Researcher: The target is a bacterial NIPSNAP domain-containing protein: MRDGIFLFLRAMQTLRMIIEMRTYKIKPGLRAEFLEIFESRSVPEHQKIGMKILGPFLSVEDAGTFFFMRAFPDLESRDPLKAQFYEGKLWKEELEQKLMPMIEKYDVVVVEADEDLGRWR

The starting antibody Fv is: VH: QVQLVQSGAEVKKPGASVKVSCKASGYTFTSYYMNWVRQAPRQGLEWMGMIFPKDGYTRYAQKFKDRVTMTRDTSTSTVYMELSSLRSEDTAVYYCAREALRVGPGALDYWGQGTLVTVSS VL: DIVMTQTPLSLSVTPGQPASISCRSSESLDNPMYEAGLYWYLHKPGQPPQLLIYLVSNRASGVPDRFSGSGSGTDFTLKISRVEAEDVGVYYCMQKVLTLHTFGGGTKVEIK

Co-folded model of the target and the binder:
């Protein structure tokens, strides 16, 4: 059926998402501690709010550096979803004072990509 | 051409409410945030809040959060700002302003003509 | 909350001379958690505000090249290389952090 085939083909199109590609350099000796908090506290809260995470990926060349991706359904949701996290109780009362002092440098590149890029958490 | 056309001037008594409209044209209404900014006589610009027309997400400045409500009608490409429990200090020109998301993200790139609201004692 | 402090509060400038306006944020805009932005607006008498500079140093469409922005961290500057009569008005910096916006107190520029 022509209309059914057309709708089927549209349903098979991959959804596009907005991805922050984030590289953090952590102060000497602190990467493992940072990542423990990141994995156990930060990532689950991101998932609850509706942000997807891929990573962390550890730098093989620099013991203090890691990379991760944070994904959003679209560009318009980026600031509202980040606001829910960074203005939320977990961040303000616990994570900010623990994590921010450990970060030495960061870099962020914002891209658009297909959602089937990897195994999002 | 991007245009933001606001409703006309209003005179209100203390304790009343005012609802100002902002009709957008010349762009995809649901792809940009809309902000409200006011200026009282001899004062600076003051951000009141924003709305994302696509899903109705709102964020208000702390000063106004208990008295302001922002809504939209996607079928008419119109946003509304309602301010309740008016005081003489709310006498101001109220502007809507579109917020860019892709090129120049965060910039208030187009502004309405302003709506004078006078609260007379 | 972030506070944006502008100096000076006013400038009286001879036509053709330069002007410089400073904007200081109570917190650094180099925040790894979220992308913050810094913007400049001109509010001319009888007109709505207009965007001059976005993301610290980029001129908006139609803005003359005599306007330039610079800065980083907490300190930002708007410069007008040669002030013209049409530049009269109040200049505002604005910071954006996530969904929140904060204006500076404004700097009035007038011709003497």
């Amino acid at each position: 059926m022509r209309d059914g085939i057309f709708l089927f083909l549209r349903a098979m199109q991959t959804l596009r998402m907005i991805i922050e590609m984030r590289t953090y350099k952590i102060k000497p000796g602190l990467r493992a501690e940072f990542l423990e908090i990141f994995e156990s506290r930060s990532v689950p809260e991101h998932q609850k709010i509706g942000m997807k995470i891929l990573g962390p990926f550890l730098s093989v060349e620099d013991a203090g550096t890691f990379f991760f991706m944070r994904a959003f359904p679209d560009l318009e949701s980026r600031d509202p979803l980040k606001a829910q996290f960074y203005e939320g109780k977990l961040w303000k009362e616990e994570l900010e004072q623990k994590l921010m002092p450990m970060i030495e440098k960061y870099d962020v590149v914002v891209v658009e990509a297909d959602e089937d890029l990897g195994r999002w958490r | 051409q991007v245009q933001l056309v606001q409703s006309g001037a209003e005179v209100k008594k203390p304790g009343a409410s005012v609802k100002v409209s902002c009709k957008a044209s010349g762009y995809t209404f649901t792809s940009y945030y809309m902000n409200w900014v006011r200026q009282a006589p001899r004062q600076g610009l003051e951000w009141m809040g924003m709305i994302f027309p696509k899903d109705g997400y709102t964020r208000y400045a702390q000063k106004f959060k208990d008295r302001v409500t922002m809504t939209r009608d996607t079928s008419t490409s119109t946003v509304y700002m309602e301010l309740s429990s008016l005081r003489s200090e709310d006498t101001a020109v109220y502007y809507c302003a579109r917020e860019a998301l892709r090129v120049g993200p965060g910039a208030l790139d187009y502004w309405g003509q302003g709506t004078l609201v006078t609260v007379s004692s | 909350d972030i506070v944006m402090t502008q100096t000076p509060l006013s400038l009286s400038v001879t036509p053709g001379q330069p002007a410089s306006i400073s904007c200081r944020s109570s917190e650094s805009l180099d925040n790894p958690m979220y992308e913050a932005g810094l913007y400049w607006y001109l509010h001319k008498p009888g007109q709505p505000p207009q965007l001059l500079i976005y993301l610290v140093s980029n001129r908006a469409s139609g803005v003359p090249d005599r306007f330039s922005g610079s800065g980083s961290g907490t300190d930002f500057t708007l410069k007008i290389s040669r002030v013209e009569a049409e530049d009269v008005g109040v200049y505002y910096c604005m910071q954006k952090v996530l969904t929140l916006h904060t204006f500076g107190g404004g700097t009035k520029v007038e011709i003497k």

Where do they meet?

Modeller: All structures and outcomes here are computed predictions, unconfirmed by experiment. Numbering is sequential along each chain; antibody residues are marked heavy or light, and the rest are the target's.

Light CDR-L1 sits against a largely hydrophobic patch including Tyr24, Tyr86, Trp91 and Met100. Light CDR-L3 and the heavy loops follow a charged, mostly helical stretch from Asp74 to Glu87.

Researcher: Light Met33 touches those four patch residues. Is predicted binding better after light Met33Phe, or not?

Modeller: Better, yes, and this becomes the incumbent. The ring keeps those contacts and adds target Phe34, Leu99 and Ile103, while backbone hydrogen bonds now reach Arg22 and Arg70 as well as Tyr86. It probably fills the patch more completely.

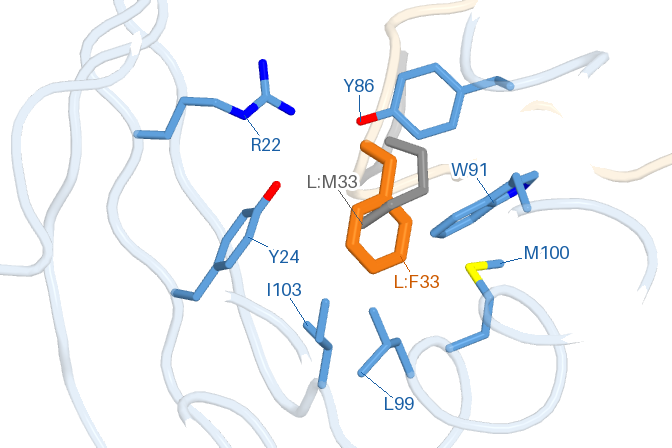
Light Met33Phe, old side chain gray and new orange, with target residues including Tyr24, Tyr86 and Trp91 in blue. Dashes in these pictures mark polar contacts in a single prediction; the text goes by what most predictions agree on, which may be fewer bonds.

Researcher: Light Thr99, in CDR-L3, rests on Asp79 and Pro80. With light Thr99Trp, would binding get stronger?

Modeller: No, it is predicted to weaken greatly. No reliable binding arrangement emerges; the indole may be too large to fit beside the helix.

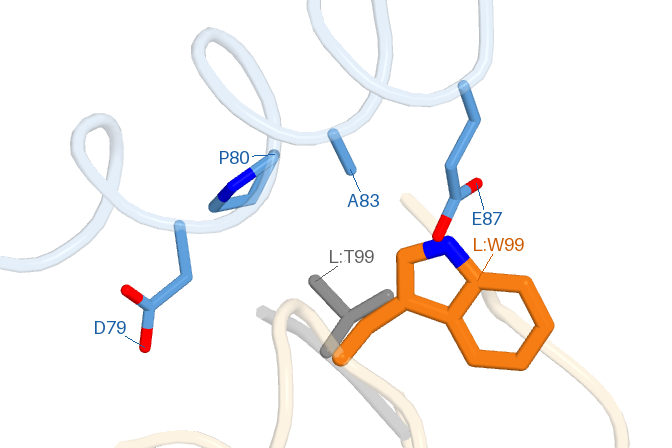
Light Thr99Trp overlaid on the incumbent's pose, near target Asp79 and Pro80.

Researcher: Light Asn31, in CDR-L1, has a backbone hydrogen bond with Tyr106. Light Asn31Trp would impair recognition: true or false?

Modeller: True, predicted recognition suffers badly. Tryptophan contacts Glu96 and Met100, and light Asp30 bonds to Tyr106, but light Phe33 loses its Tyr86 hydrogen bond and Leu99 contact. The bulk seems to unsettle the loop.

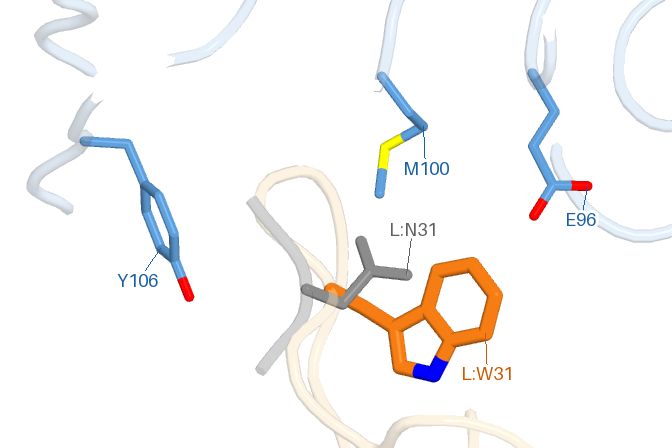
Light Asn31Trp with target Glu96, Met100 and Tyr106.

Researcher: What is your verdict on light Thr99Phe, replacing the threonine against Asp79 and Pro80: help, hindrance or neither?

Modeller: A large predicted hindrance. The antibody cannot be placed with confidence, suggesting that even a single ring crowds this spot.

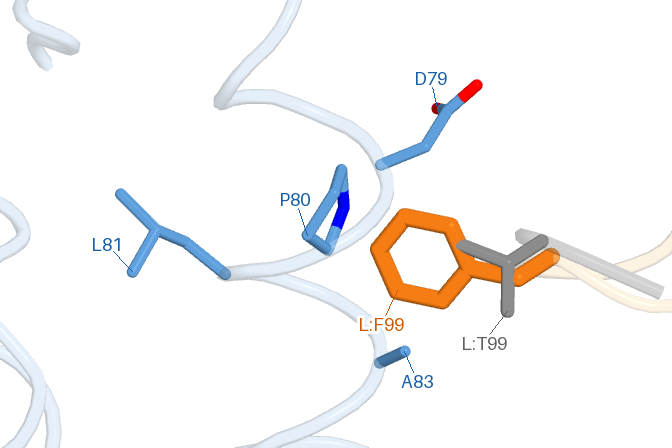
Light Thr99Phe overlaid on the incumbent's pose, near target Asp79, Pro80 and Ala83.

Researcher: Heavy Lys54, in CDR-H2, only grazes Asp74 in the incumbent. Say whether heavy Lys54Ile hurts or helps.

Modeller: It hurts predicted binding severely, leaving the complex uncertain. The lysine forms a salt bridge with Asp74 in the starting design, so its charge may matter more than the glancing contact suggests.

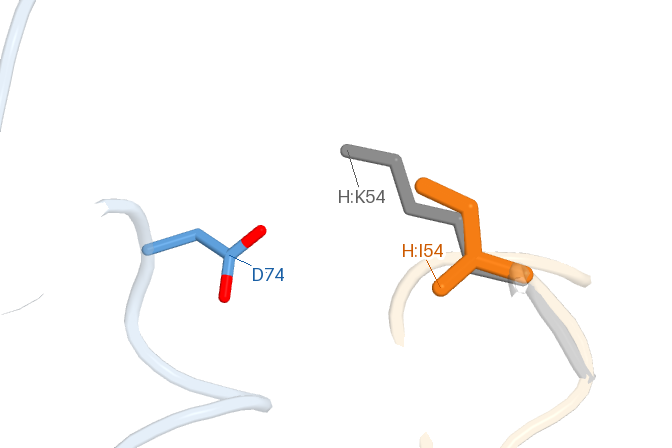
Heavy Lys54Ile overlaid on the incumbent's pose, near target Asp74.

Researcher: Light Leu98, in CDR-L3, lies against Lys82, Ala83 and Glu87. Is binding better after light Leu98Phe, or not?

Modeller: No, it is predicted to be far worse, with no dependable placement. A rigid, flat ring may fit this helical surface less well than branched leucine.

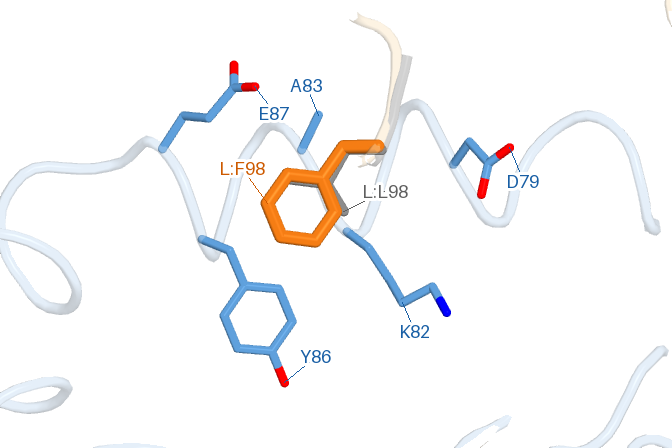
Light Leu98Phe overlaid on the incumbent's pose, near target Lys82, Ala83 and Glu87.

Researcher: If the binder carried light Leu98Tyr at that same contact, would binding strengthen?

Modeller: No, modelled binding weakens. Tyrosine keeps Lys82 and Ala83 but trades Glu87 for Tyr86. Although light Tyr34 gains contacts, light Pro32 loses its backbone bond with Tyr24, and heavy Arg102 a salt bridge with Glu112. Accommodating the ring apparently shifts the wider interface.

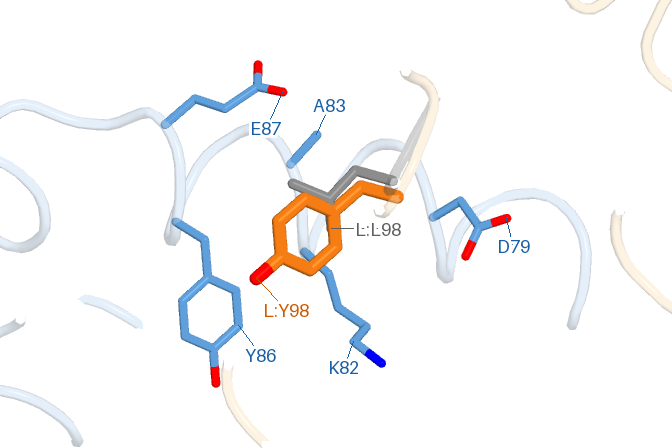
Light Leu98Tyr with target Lys82, Ala83 and Tyr86.

Researcher: Light Asn31Thr replaces the asparagine bonded to Tyr106. It would impair recognition: true or false?

Modeller: True, predicted recognition falls sharply, and no trustworthy complex emerges. Threonine is small, so bulk alone cannot explain both results here; asparagine may support the loop's shape.

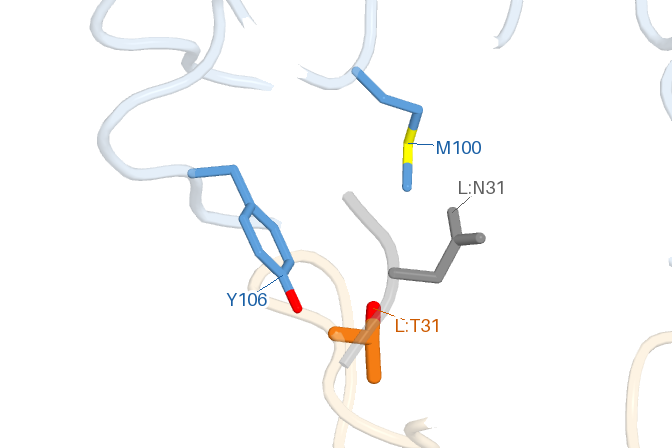
Light Asn31Thr overlaid on the incumbent's pose, near target Met100 and Tyr106.

Researcher: Light Phe33 nestles among Tyr24, Tyr86, Trp91 and their neighbours. Is light Phe33Tyr a help, a hindrance or neither?

Modeller: A major hindrance in the prediction, with no clear binding geometry. The added hydroxyl may be costly to bury among hydrophobic side chains.

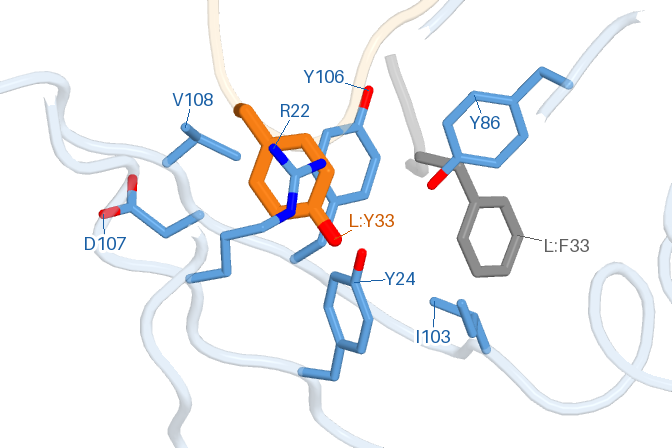
Light Phe33Tyr overlaid on the incumbent's pose, near target Tyr24, Tyr86 and Ile103.

Researcher: Heavy Ser31, in CDR-H1, just brushes Glu76. Does heavy Ser31Thr hurt or help?

Modeller: It hurts computed binding greatly, and the placement becomes unreliable. The contacts do not explain why one methyl group costs so much.

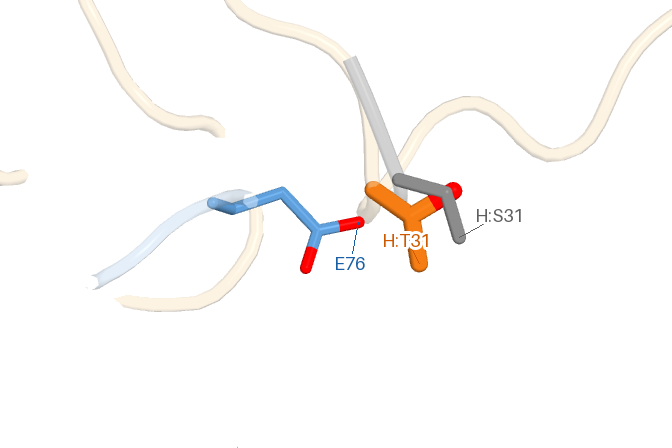
Heavy Ser31Thr overlaid on the incumbent's pose, near target Glu76.

Researcher: Back at the ring in the hydrophobic patch, is binding better after light Phe33Asp, or not?

Modeller: No, it is predicted to be worse. Aspartate retains only packing against Tyr86 and Trp91, and the position's backbone hydrogen bonds disappear. A short, charged side chain probably leaves the patch underfilled and resists burial.

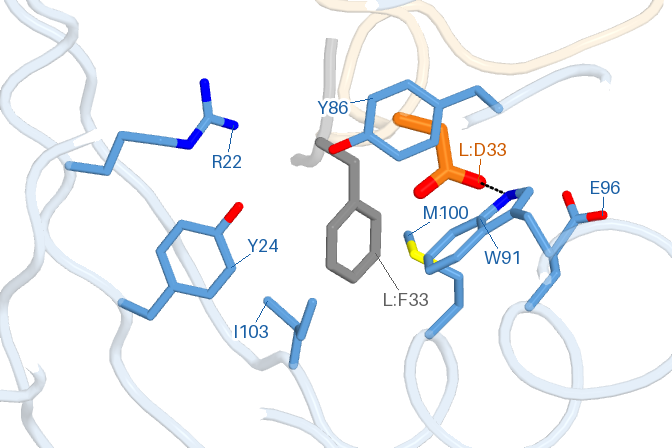
Light Phe33Asp with target Tyr24, Tyr86, Trp91 and Met100.

Researcher: Light Thr99Asp changes the threonine touching Asp79 and Pro80. Would binding get stronger?

Modeller: No, it is expected to weaken drastically, and no convincing arrangement appears. Repulsion from Asp79 is plausible. Together with the aromatic variants, this suggests a need for something both small and neutral.

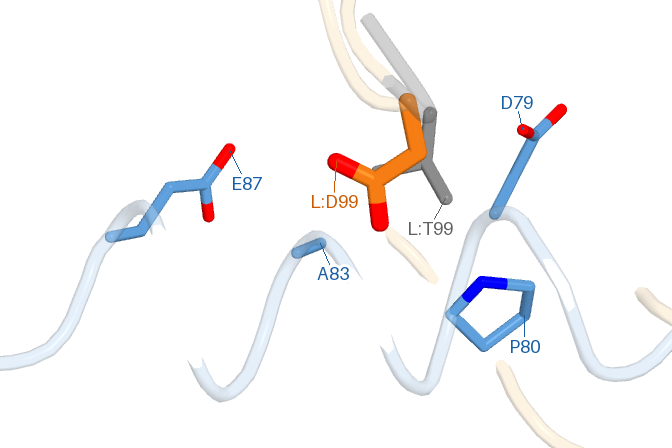
Light Thr99Asp overlaid on the incumbent's pose, near target Asp79 and Pro80.

Researcher: Light Val56, in CDR-L2, has no consistent target contact. Light Val56Ile would impair recognition: true or false?

Modeller: False; predicted recognition improves, and this variant, which keeps light Met33Phe, becomes the incumbent. Isoleucine makes no lasting contact either, and light Tyr34 loses its packing against Lys82. The contacts leave the gain unexplained, though an indirect effect on nearby loops is possible.

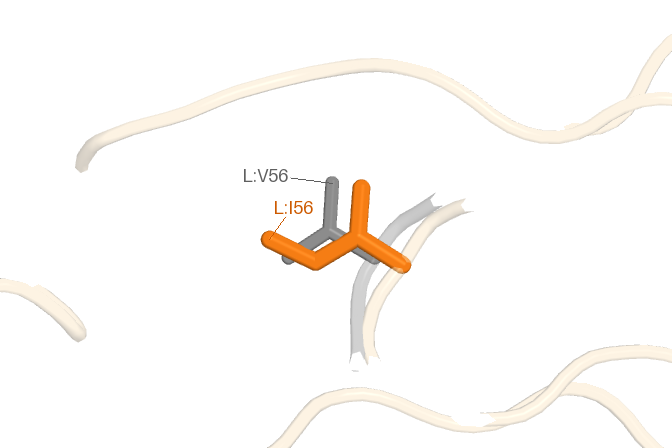
Light Val56Ile, with no target residue close enough to draw.

Researcher: Heavy Asp55, in CDR-H2, also lacks a regular target partner. Your verdict on heavy Asp55Ser: help, hindrance or neither?

Modeller: Neither, really; predicted binding is similar, so the incumbent stays. Serine likewise finds no partner, which may be why losing the charge matters little.

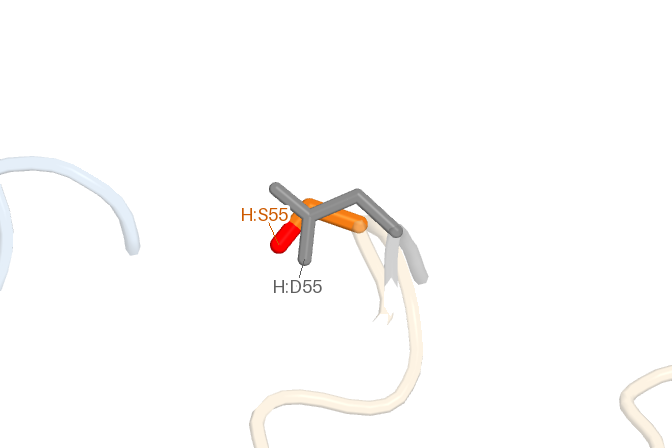
Heavy Asp55Ser, with no target residue close enough to draw.

Researcher: Heavy Tyr33, in CDR-H1, leans on Glu76 and Pro80 and hydrogen-bonds to the Glu76 backbone. Say whether heavy Tyr33Phe hurts or helps.

Modeller: Neither, by prediction, and it is not kept. The ring preserves the packing without the hydrogen bond. Heavy Lys54 loses its Asp74 salt bridge, while light Asp30 gains contact with Tyr106 and light Tyr34 with Lys82, so the changes may cancel.

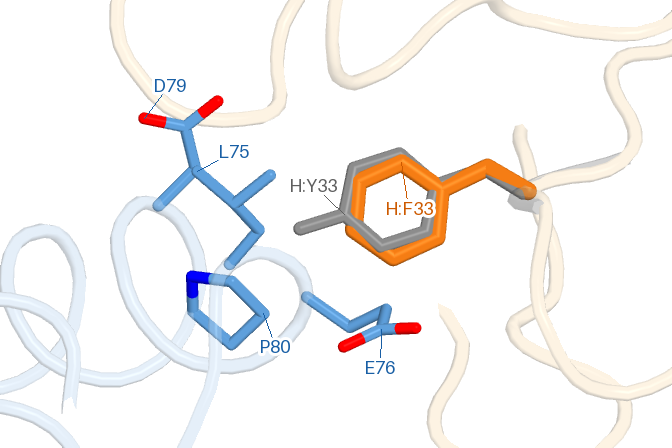
Heavy Tyr33Phe with target Glu76 and Pro80.

Researcher: Heavy Tyr57, in CDR-H2, sits against Pro80. Is binding better after heavy Tyr57Arg, or not?

Modeller: Not better; predicted binding is about unchanged, and tyrosine stays. Arginine also touches Pro80, its long side chain perhaps standing in for the ring.

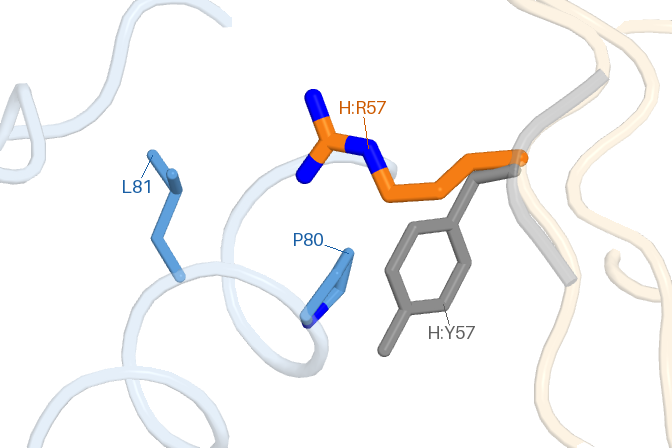
Heavy Tyr57Arg with target Pro80 and Leu81.

Researcher: Which variant ranks highest overall?

Modeller: The one carrying light Met33Phe and light Val56Ile. It has a confidently modelled interface and is predicted to bind far better than the start: VH: QVQLVQSGAEVKKPGASVKVSCKASGYTFTSYYMNWVRQAPRQGLEWMGMIFPKDGYTRYAQKFKDRVTMTRDTSTSTVYMELSSLRSEDTAVYYCAREALRVGPGALDYWGQGTLVTVSS VL: DIVMTQTPLSLSVTPGQPASISCRSSESLDNPFYEAGLYWYLHKPGQPPQLLIYLISNRASGVPDRFSGSGSGTDFTLKISRVEAEDVGVYYCMQKVLTLHTFGGGTKVEIK

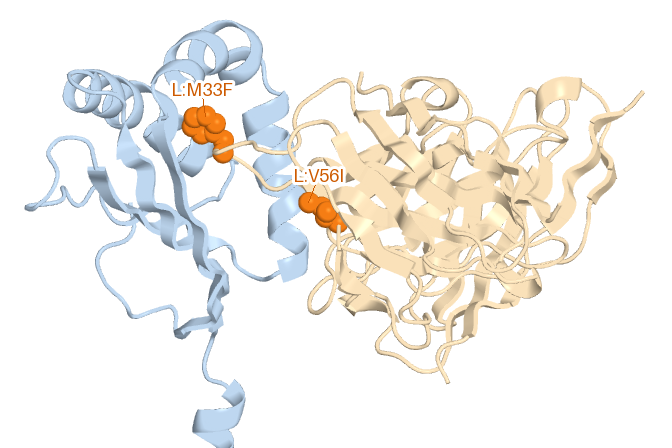
The final complex, target pale blue and binder pale orange, with light Met33Phe and light Val56Ile as orange spheres.

Researcher: What does this target want from a binder?

Modeller: The predictions favor phenylalanine at light 33 to fill the hydrophobic patch, with light Asn31 preserved nearby. Along the helix they favor branched, nonpolar light Leu98 and small, neutral light Thr99. Isoleucine is preferred to valine at light 56, despite lacking steady contact.

Heavy Lys54 is best kept opposite Asp74. Heavy Arg59, light Lys96 and light Glu35 supply further modelled salt bridges, though no variant tests them. Packing around Pro80 is more forgiving on the heavy side, accepting tyrosine or phenylalanine at heavy 33 and tyrosine or arginine at heavy 57.

The predictions argue against aromatic rings at light 98 or 99, aspartate at light 33 or 99, tyrosine at light 33, tryptophan or threonine at light 31, isoleucine at heavy 54 and threonine at heavy 31.